An aspartate sat on a strand of Rof, a bacterial transcriptional antiterminator, with the nonpolar side chains of a helix nearby. A loop of a nanobody lay against this acidic residue, and mutants of that binder were compared one after another with the baseline, the best design up to that point. Every structure and every effect on binding described here was computed, and none was measured.

Target sequence: MVKEADGYQPIDCALHDELLARATLRRPVELSYLDEANEERTVRGRIVDVFARDRAEYLRLEGGLEVRLDKLTRLDGEKVR

Starting nanobody: QVQLVESGGGLVQAGGSLRLSCAASGITISILTMAWYRQDPGKQRALVARIGLLGGADYDDSVKGRFTISRDNAKNTVHLQMNSLKPEDTAVYYCNAIRFIGLKEYWGQGTQVTVSS

Structure prediction before any mutation:
Amino acid sequence: MVKEADGYQPIDCALHDELLARATLRRPVELSYLDEANEERTVRGRIVDVFARDRAEYLRLEGGLEVRLDKLTRLDGEKVR
Amino acid sequence: QVQLVESGGGLVQAGGSLRLSCAASGITISILTMAWYRQDPGKQRALVARIGLLGGADYDDSVKGRFTISRDNAKNTVHLQMNSLKPEDTAVYYCNAIRFIGLKEYWGQGTQVTVSS
């Protein structure tokens, strides 16, 4: 049953693998994502983890920012959706 | 065919330590978010600790500094090191896993931890 993450759209396995690979290599990435106002934001940093919470999956950047994976729009300049 | 089996529970005096283990079969934990929950009789299960795919851990405030969650992907196990135990930590402890695709959730059978004063 899905509660607080209604509307979460799981990302495909290829994107998931790319995110994990970059996190494992500890290299900074550039991410673009849609914020709560549906406006695109861009951030640069290292991914320190990927995890599931509240029926959604997130990445965490160093510094503490958490981004829901289905909100990602770009990874290192390439569109991911 | 996926199973999570907890072990390491038991009776311990306050101030003591226990190490819980969760062995997974039928799936590799490398693709799972793993967690420990605990439950008192008549209550809902409450999160104790969660560990992400790359080892980042989150803890309930009541156990921070005393409990440590860890994963060993090579052995397909997750552990909860429980130090400085208090009678309030008495509960059934459950291993939990969530898989990315479909967010499928798995639970173990639970292991009893009893902390006496």

Residues were numbered sequentially along each chain, without an antibody numbering scheme. The binder's CDR2 met the target's D49, V50 and helical L20 and A23. Its CDR1 reached target A52, and its CDR3 extended toward target Y8, C13, H16 and E57.

## Mutant 1: R50Y

The binder's R50, in CDR2, rested against the target's R53. With R50Y, the predicted association seemed to hold, and the baseline was retained. The tyrosine packed against target F51 and R53 and hydrogen-bonded to R53 and R60, but the salt bridge from binder D58 to target R60 disappeared. The gains and the loss may have cancelled.

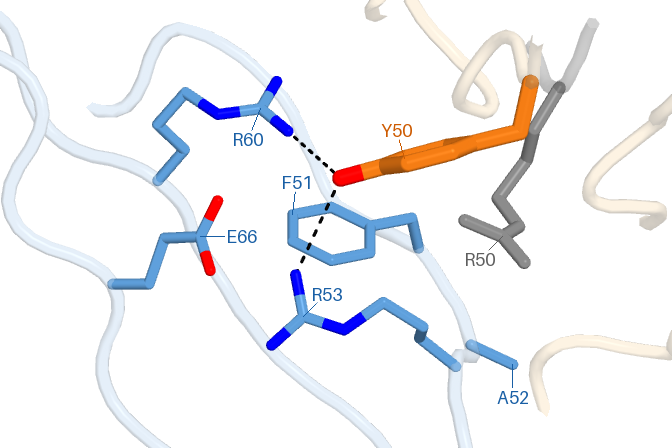
R50Y near target F51, R53 and R60, with the old side chain in gray, the new one in orange and target residues in blue. Dashes in these pictures mark polar contacts in a single prediction; the description keeps to bonds found in a majority of the models.

## Mutant 2: L53Y

Further along CDR2, L53 lay against target L20, while its backbone hydrogen-bonded to target D49 and the backbone of V50. With L53Y, the predicted affinity fell steeply, and the mutation was discarded. No reliable binding arrangement emerged. The longer, rigid side chain probably could not fit beside L20 while the backbone stayed close enough to make its bonds.

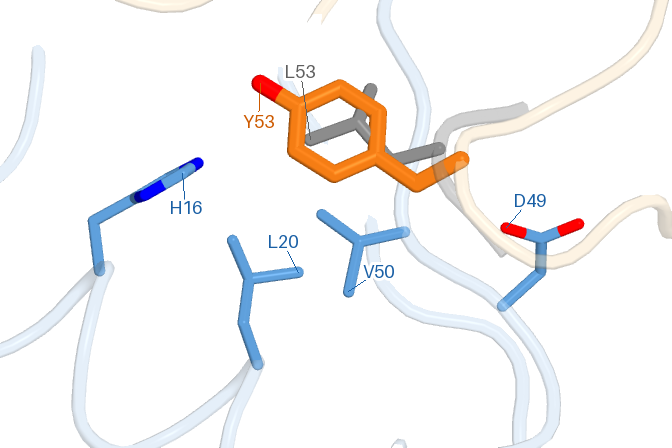
L53Y with target H16, L20, D49 and V50.

## Mutant 3: G56N+L103P

The binder's G56 in CDR2 bonded through its backbone to target D49, and L103 in CDR3 leaned on target Y8 and R55. The modelled interface of G56N+L103P was likely poorer than the baseline's, and neither mutation was kept. N56 preserved the D49 bond, packed against that residue and added a hydrogen bond to the backbone of target V48. P103 exchanged the leucine's partners for target V2. Proline may have distorted CDR3, but the two effects could not be separated.

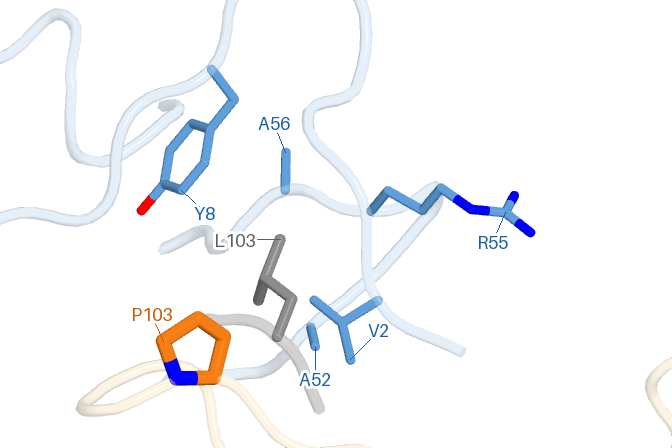
L103P with target V2, Y8 and R55.

## Mutant 4: R50V+L54D

In CDR2, R50 contacted target R53, while L54 packed against target L20, A23 and D49 and made a backbone hydrogen bond to D49. Predicted affinity after R50V+L54D was greatly reduced, and the pair was dropped. The complex could not be modelled with confidence. An aspartate facing nonpolar residues, close to the negative charge of D49, was a plausible cause, although shortening R50 may also have mattered.

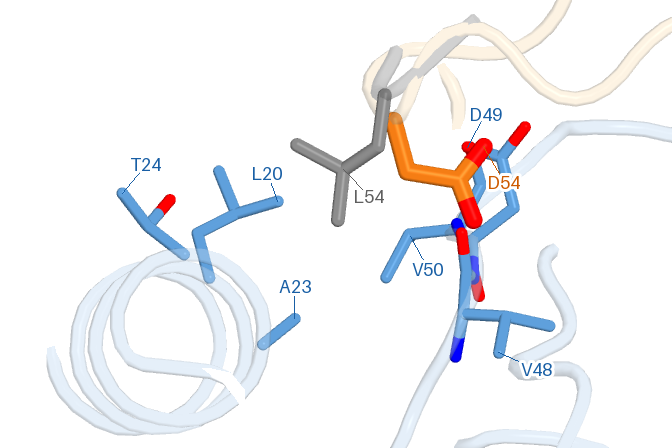
L54D, laid onto the baseline's pose, with target L20, A23 and D49.

## Mutant 5: L54V+I98P

This mutant replaced L54, on the same L20 and A23 surface of the target, together with I98 in CDR3, which touched target A52. Against the baseline, L54V+I98P was predicted to bind far worse and was set aside. It had no dependable placement on the target. Valine may have been too short to reach the helix, or proline may have bent the base of CDR3.

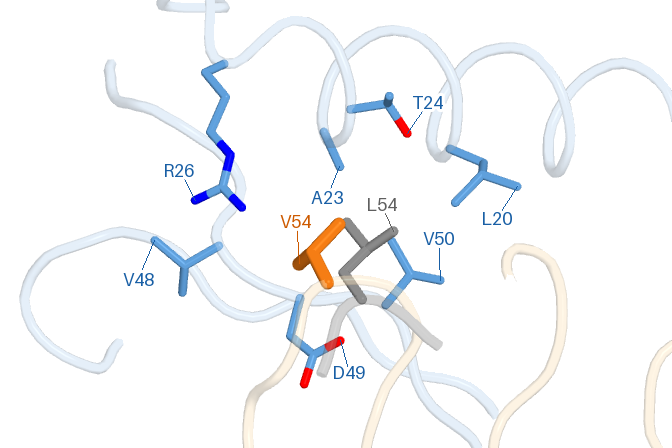
L54V with target L20, A23, V48 and D49.

## Mutant 6: I101S

Near the tip of CDR3, I101 packed against target C13. With I101S, the computed association seemed to improve, and this mutant became the baseline. The serine only grazed target C13, H16 and E57, so its contacts did not explain the gain. A small polar residue may have been easier to accommodate among these largely polar neighbors.

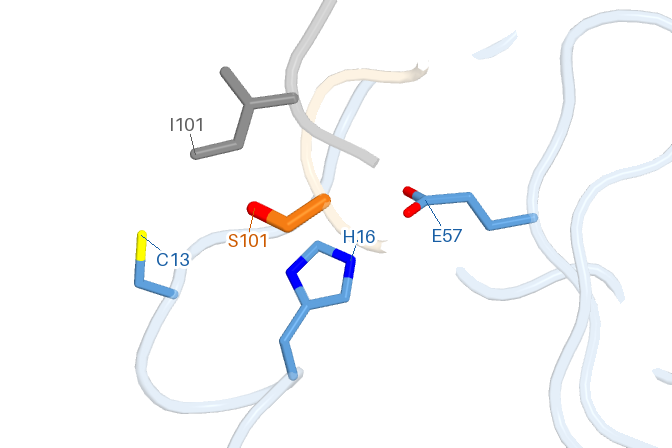
I101S with target C13, H16 and E57.

## Mutant 7: G52H

The binder's G52 in CDR2 lay in slight contact with target D49, V50 and F51. With G52H, the expected affinity dropped sharply, so the glycine stayed. No credible pose was found. The sparse contacts of glycine apparently did not signal free space, and an imidazole ring probably held CDR2 away from the strand.

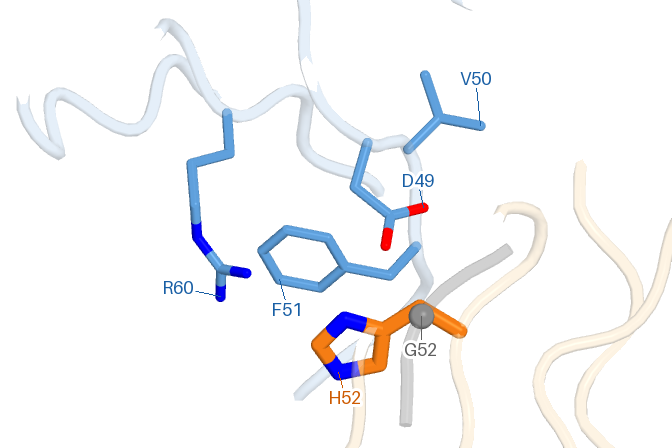
G52H with target D49, V50, F51 and R60.

## Mutant 8: L54F

In the current baseline, L54 packed against target A23, V48 and D49, with its backbone bonded to D49. The predicted interface of L54F was likely better than the baseline's, and the mutation was carried forward. F54 kept the backbone bond and covered target A23, T24, D49 and V50. A broad, nonpolar ring seemed well suited to spanning the surface between helix and strand.

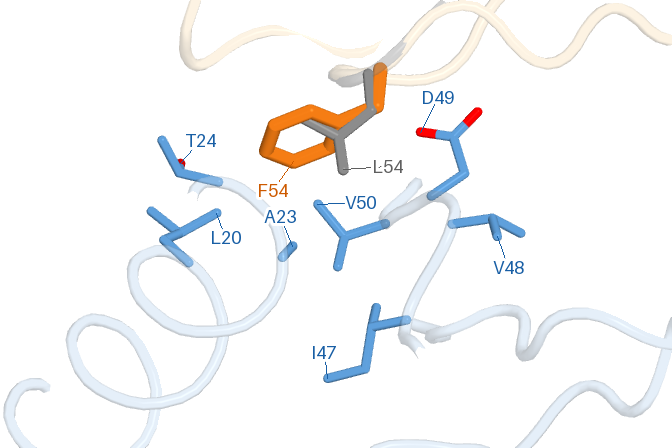
L54F with target A23, T24, V48, D49 and V50.

## Mutant 9: G56F+K104L

G56 offered target D49 a backbone hydrogen bond, and K104 in CDR3 had no persistent partner on the target. Predicted affinity after G56F+K104L improved, and both mutations entered the baseline. F56 retained the bond and lay across target V48, D49 and R60, whereas L104 made no lasting contact.

The binder also shifted. Its T33 packed against target A52, its L53 against L20, and its R99 hydrogen-bonded to H16. Binder F54 lost target V50, I98 lost its packing on A52, and the salt bridge from D58 to R60 broke. With so much rearranged, neither mutation could be credited alone.

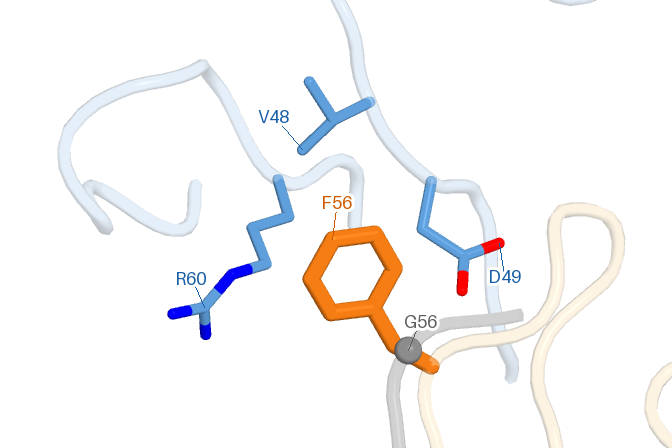
G56F with target V48, D49 and R60.

## Mutant 10: I98T

The binder's I98 now only brushed target A52 and R55. Relative to the baseline, I98T was computed to be worse and was not adopted. Threonine still grazed A52, and binder T33 gained contact with target F51. These small differences did not account for the decline; isoleucine may have helped support the shape of CDR3.

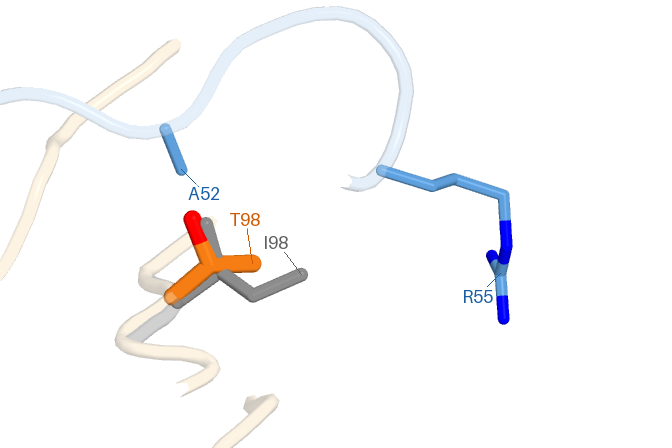
I98T with target A52 and R55.

## Mutant 11: T28S+F100L

T28 in CDR1 had no steady contact with the target. F100 in CDR3 sat among target P10, A52, R55, A56 and E57, with a backbone hydrogen bond to E57. With T28S+F100L, the predicted association seemed to strengthen, giving a new baseline. S28 likewise found no stable partner. L100 gave up A52, reached target Y8 and kept the other contacts, suggesting a better fit, although the pair alone could not establish this.

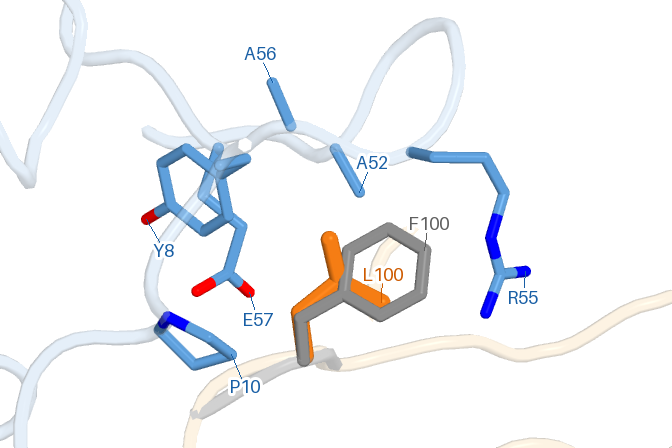
F100L with target Y8, P10, A52, R55, A56 and E57.

## Mutant 12: L100F

This mutation restored phenylalanine while leaving S28 in place. The outgoing leucine had touched target Y8, P10, R55, A56 and E57. With L100F, the modelled affinity fell, and leucine was retained. The ring regained A52 and lost Y8. This reversal isolated a preference for leucine, whose smaller, branched side chain probably matched the hollow between the target's loops and strand more closely.

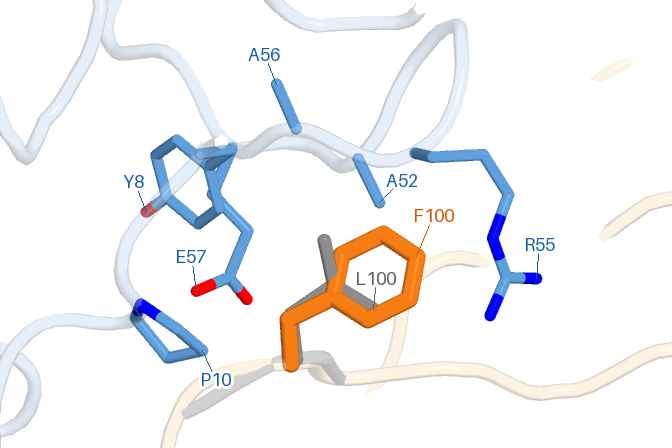
L100F with target Y8, P10, A52, R55, A56 and E57.

## Mutant 13: G52Y+S101Y

G52 still skimmed target D49, V50 and F51. S101 by now hydrogen-bonded to the backbone of target I11, D12 and C13, packed against I11 and H16, and bonded through its own backbone to E57. The computed interface of G52Y+S101Y was likely far poorer than the baseline's, and the mutant was rejected.

Y52 met target F51 and R53. Y101 lay against C13 and H16 and kept the E57 bond, but lost the serine's other hydrogen bonds. The pose moved, and despite some new packing, binder L53 lost target L20 and its backbone pairing with V50, while binder G55 lost its bond to D49. Either ring could have pried the surfaces apart.

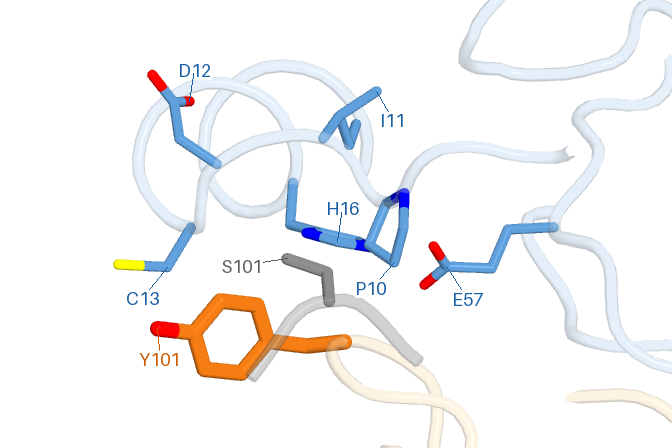
S101Y with target I11, D12, C13, H16 and E57.

## Mutant 14: D58E+L103G

The binder's D58 in CDR2 made only slight contact with target R60, as did L103 with target P10. Predicted affinity after D58E+L103G was essentially unchanged, and so was the baseline. E58 formed a salt bridge with target R53 but also approached the like charge of target E66, which may have offset it. G103 had no steady contact.

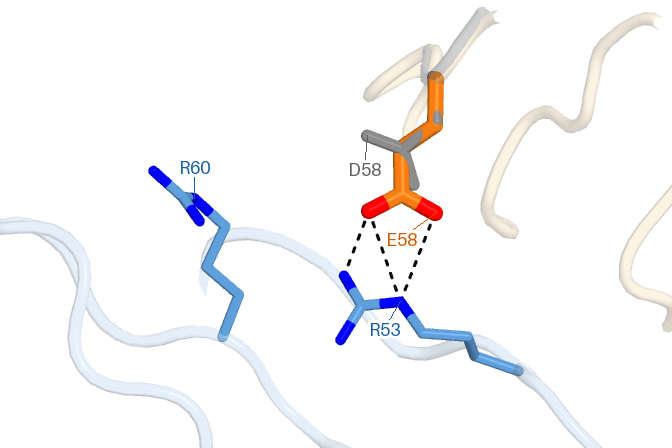
D58E with target R53 and R60.

## Mutant 15: L103F

L103, at the edge of target P10, was next replaced on its own. L103F and the baseline were predicted to be about equivalent, and the leucine remained. The phenylalanine packed against P10, as aromatic rings often do with proline, but this peripheral contact apparently added little.

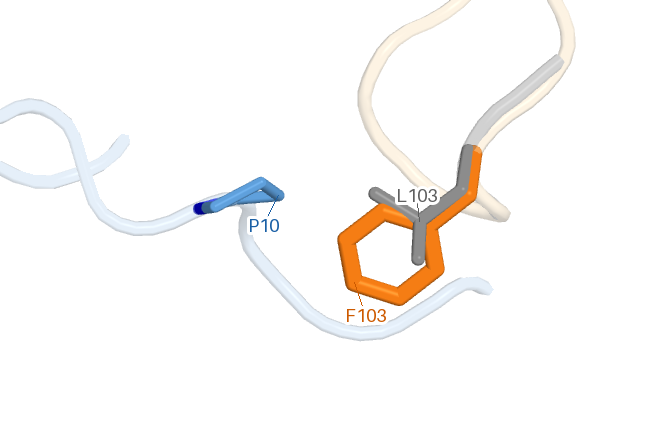
L103F with target P10.

## Mutant 16: T33I+F54K

T33 in CDR1 packed against target A52 and hydrogen-bonded to its backbone. F54 covered target L20, A23 and D49 and bonded to D49 through its backbone. With T33I+F54K, the predicted association seemed to deteriorate severely, and both mutations were abandoned. No trustworthy complex resulted. Isoleucine lacked the threonine hydroxyl, and lysine brought a charge to a largely nonpolar patch, so either could have been responsible.

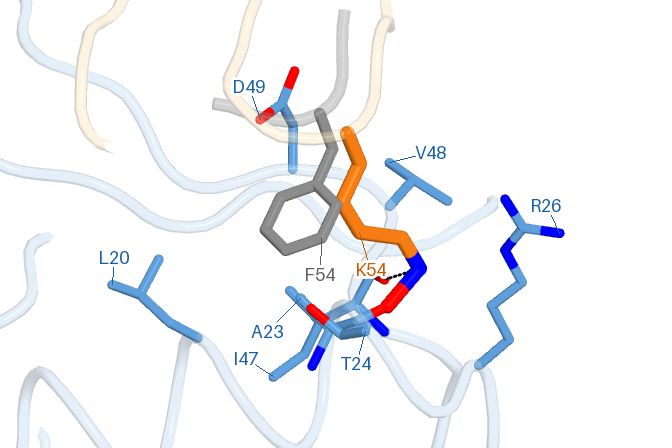
F54K with target L20, A23, V48 and D49.

## Mutant 17: S101G

This mutation removed the side chain of S101, the residue bonded to the backbone of target I11, D12 and C13. With S101G, the computed affinity fell a long way, and serine stayed. Glycine kept only the backbone bond to target E57. The binder shifted, and its R99 lost both target H16 and a salt bridge with D17. New contacts, including a restored bridge from binder D58 to target R60, did not compensate. Small size was evidently not enough, and the serine hydroxyl probably anchored CDR3.

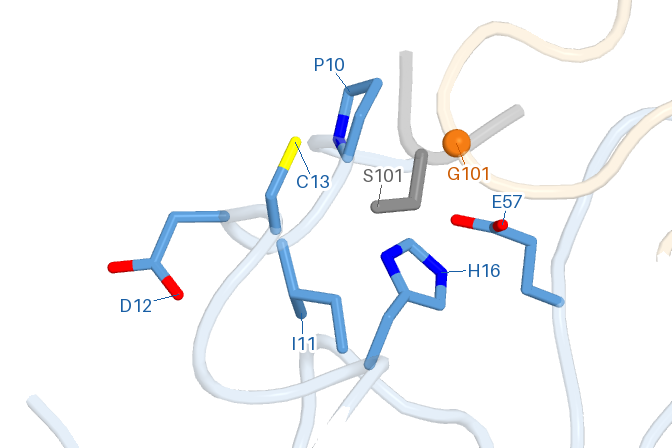
S101G with target I11, D12, C13, H16 and E57.

## Mutant 18: F56G

The binder's F56 lay over target V48, D49 and R60, with its backbone bonded to D49. The predicted interface of F56G was likely about equal to the baseline's, which was kept. Glycine preserved that bond, though the ring's packing and the neighboring bond from binder G55 to D49 were lost. The ring thus seemed dispensable in this background, leaving the source of the earlier gain from G56F+K104L unresolved.

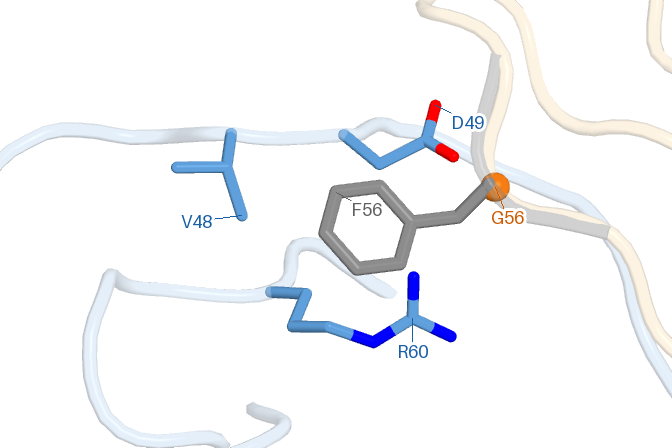
F56G with target V48, D49 and R60.

## What the target favored

The best design carried T28S+L54F+G56F+F100L+I101S+K104L. It was predicted to bind far better than the starting nanobody, with a confidently modelled interface.

Final nanobody: QVQLVESGGGLVQAGGSLRLSCAASGISISILTMAWYRQDPGKQRALVARIGLFGFADYDDSVKGRFTISRDNAKNTVHLQMNSLKPEDTAVYYCNAIRLSGLLEYWGQGTQVTVSS

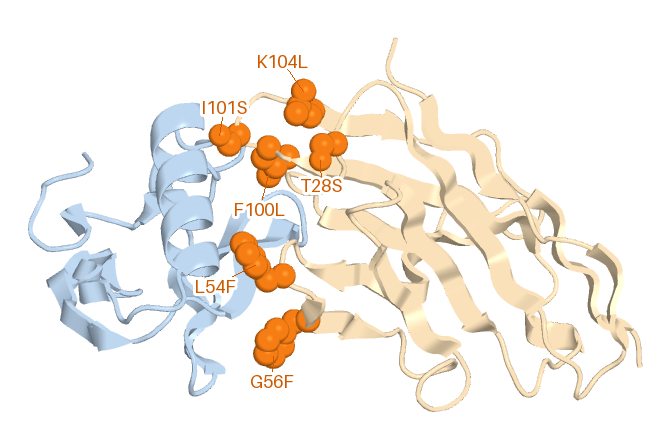
The final complex, with the target in pale blue, the binder in pale orange and the side chains that differ from the start as orange spheres.

The predictions favored a CDR2 held close to the target's strand, with the backbone of binder residues 53 to 56 bonded to D49 and that of L53 paired with V50. Glycine suited position 52, leucine suited 53, and phenylalanine at 54 best covered the nonpolar patch at target L20 and A23. Nearby, binder T33 bonded to the backbone of target A52.

In CDR3, the predictions favored isoleucine over threonine at 98, leucine over phenylalanine at 100 beside target Y8 and P10, and serine at 101 to engage the backbone of target I11 to C13. Binder R99 and E105 supplied salt bridges to target D17 and R55, although neither was varied.

Extra contacts at binder positions 50, 56, 58 and 103 brought no clear predicted benefit. The predictions argued against rings at 52 or 53 and glycine at 101. Less certainly, since these came only in paired mutations, they disfavored a charged or short side chain at 54, proline in CDR3, tyrosine at 101 and loss of the hydroxyl at 33.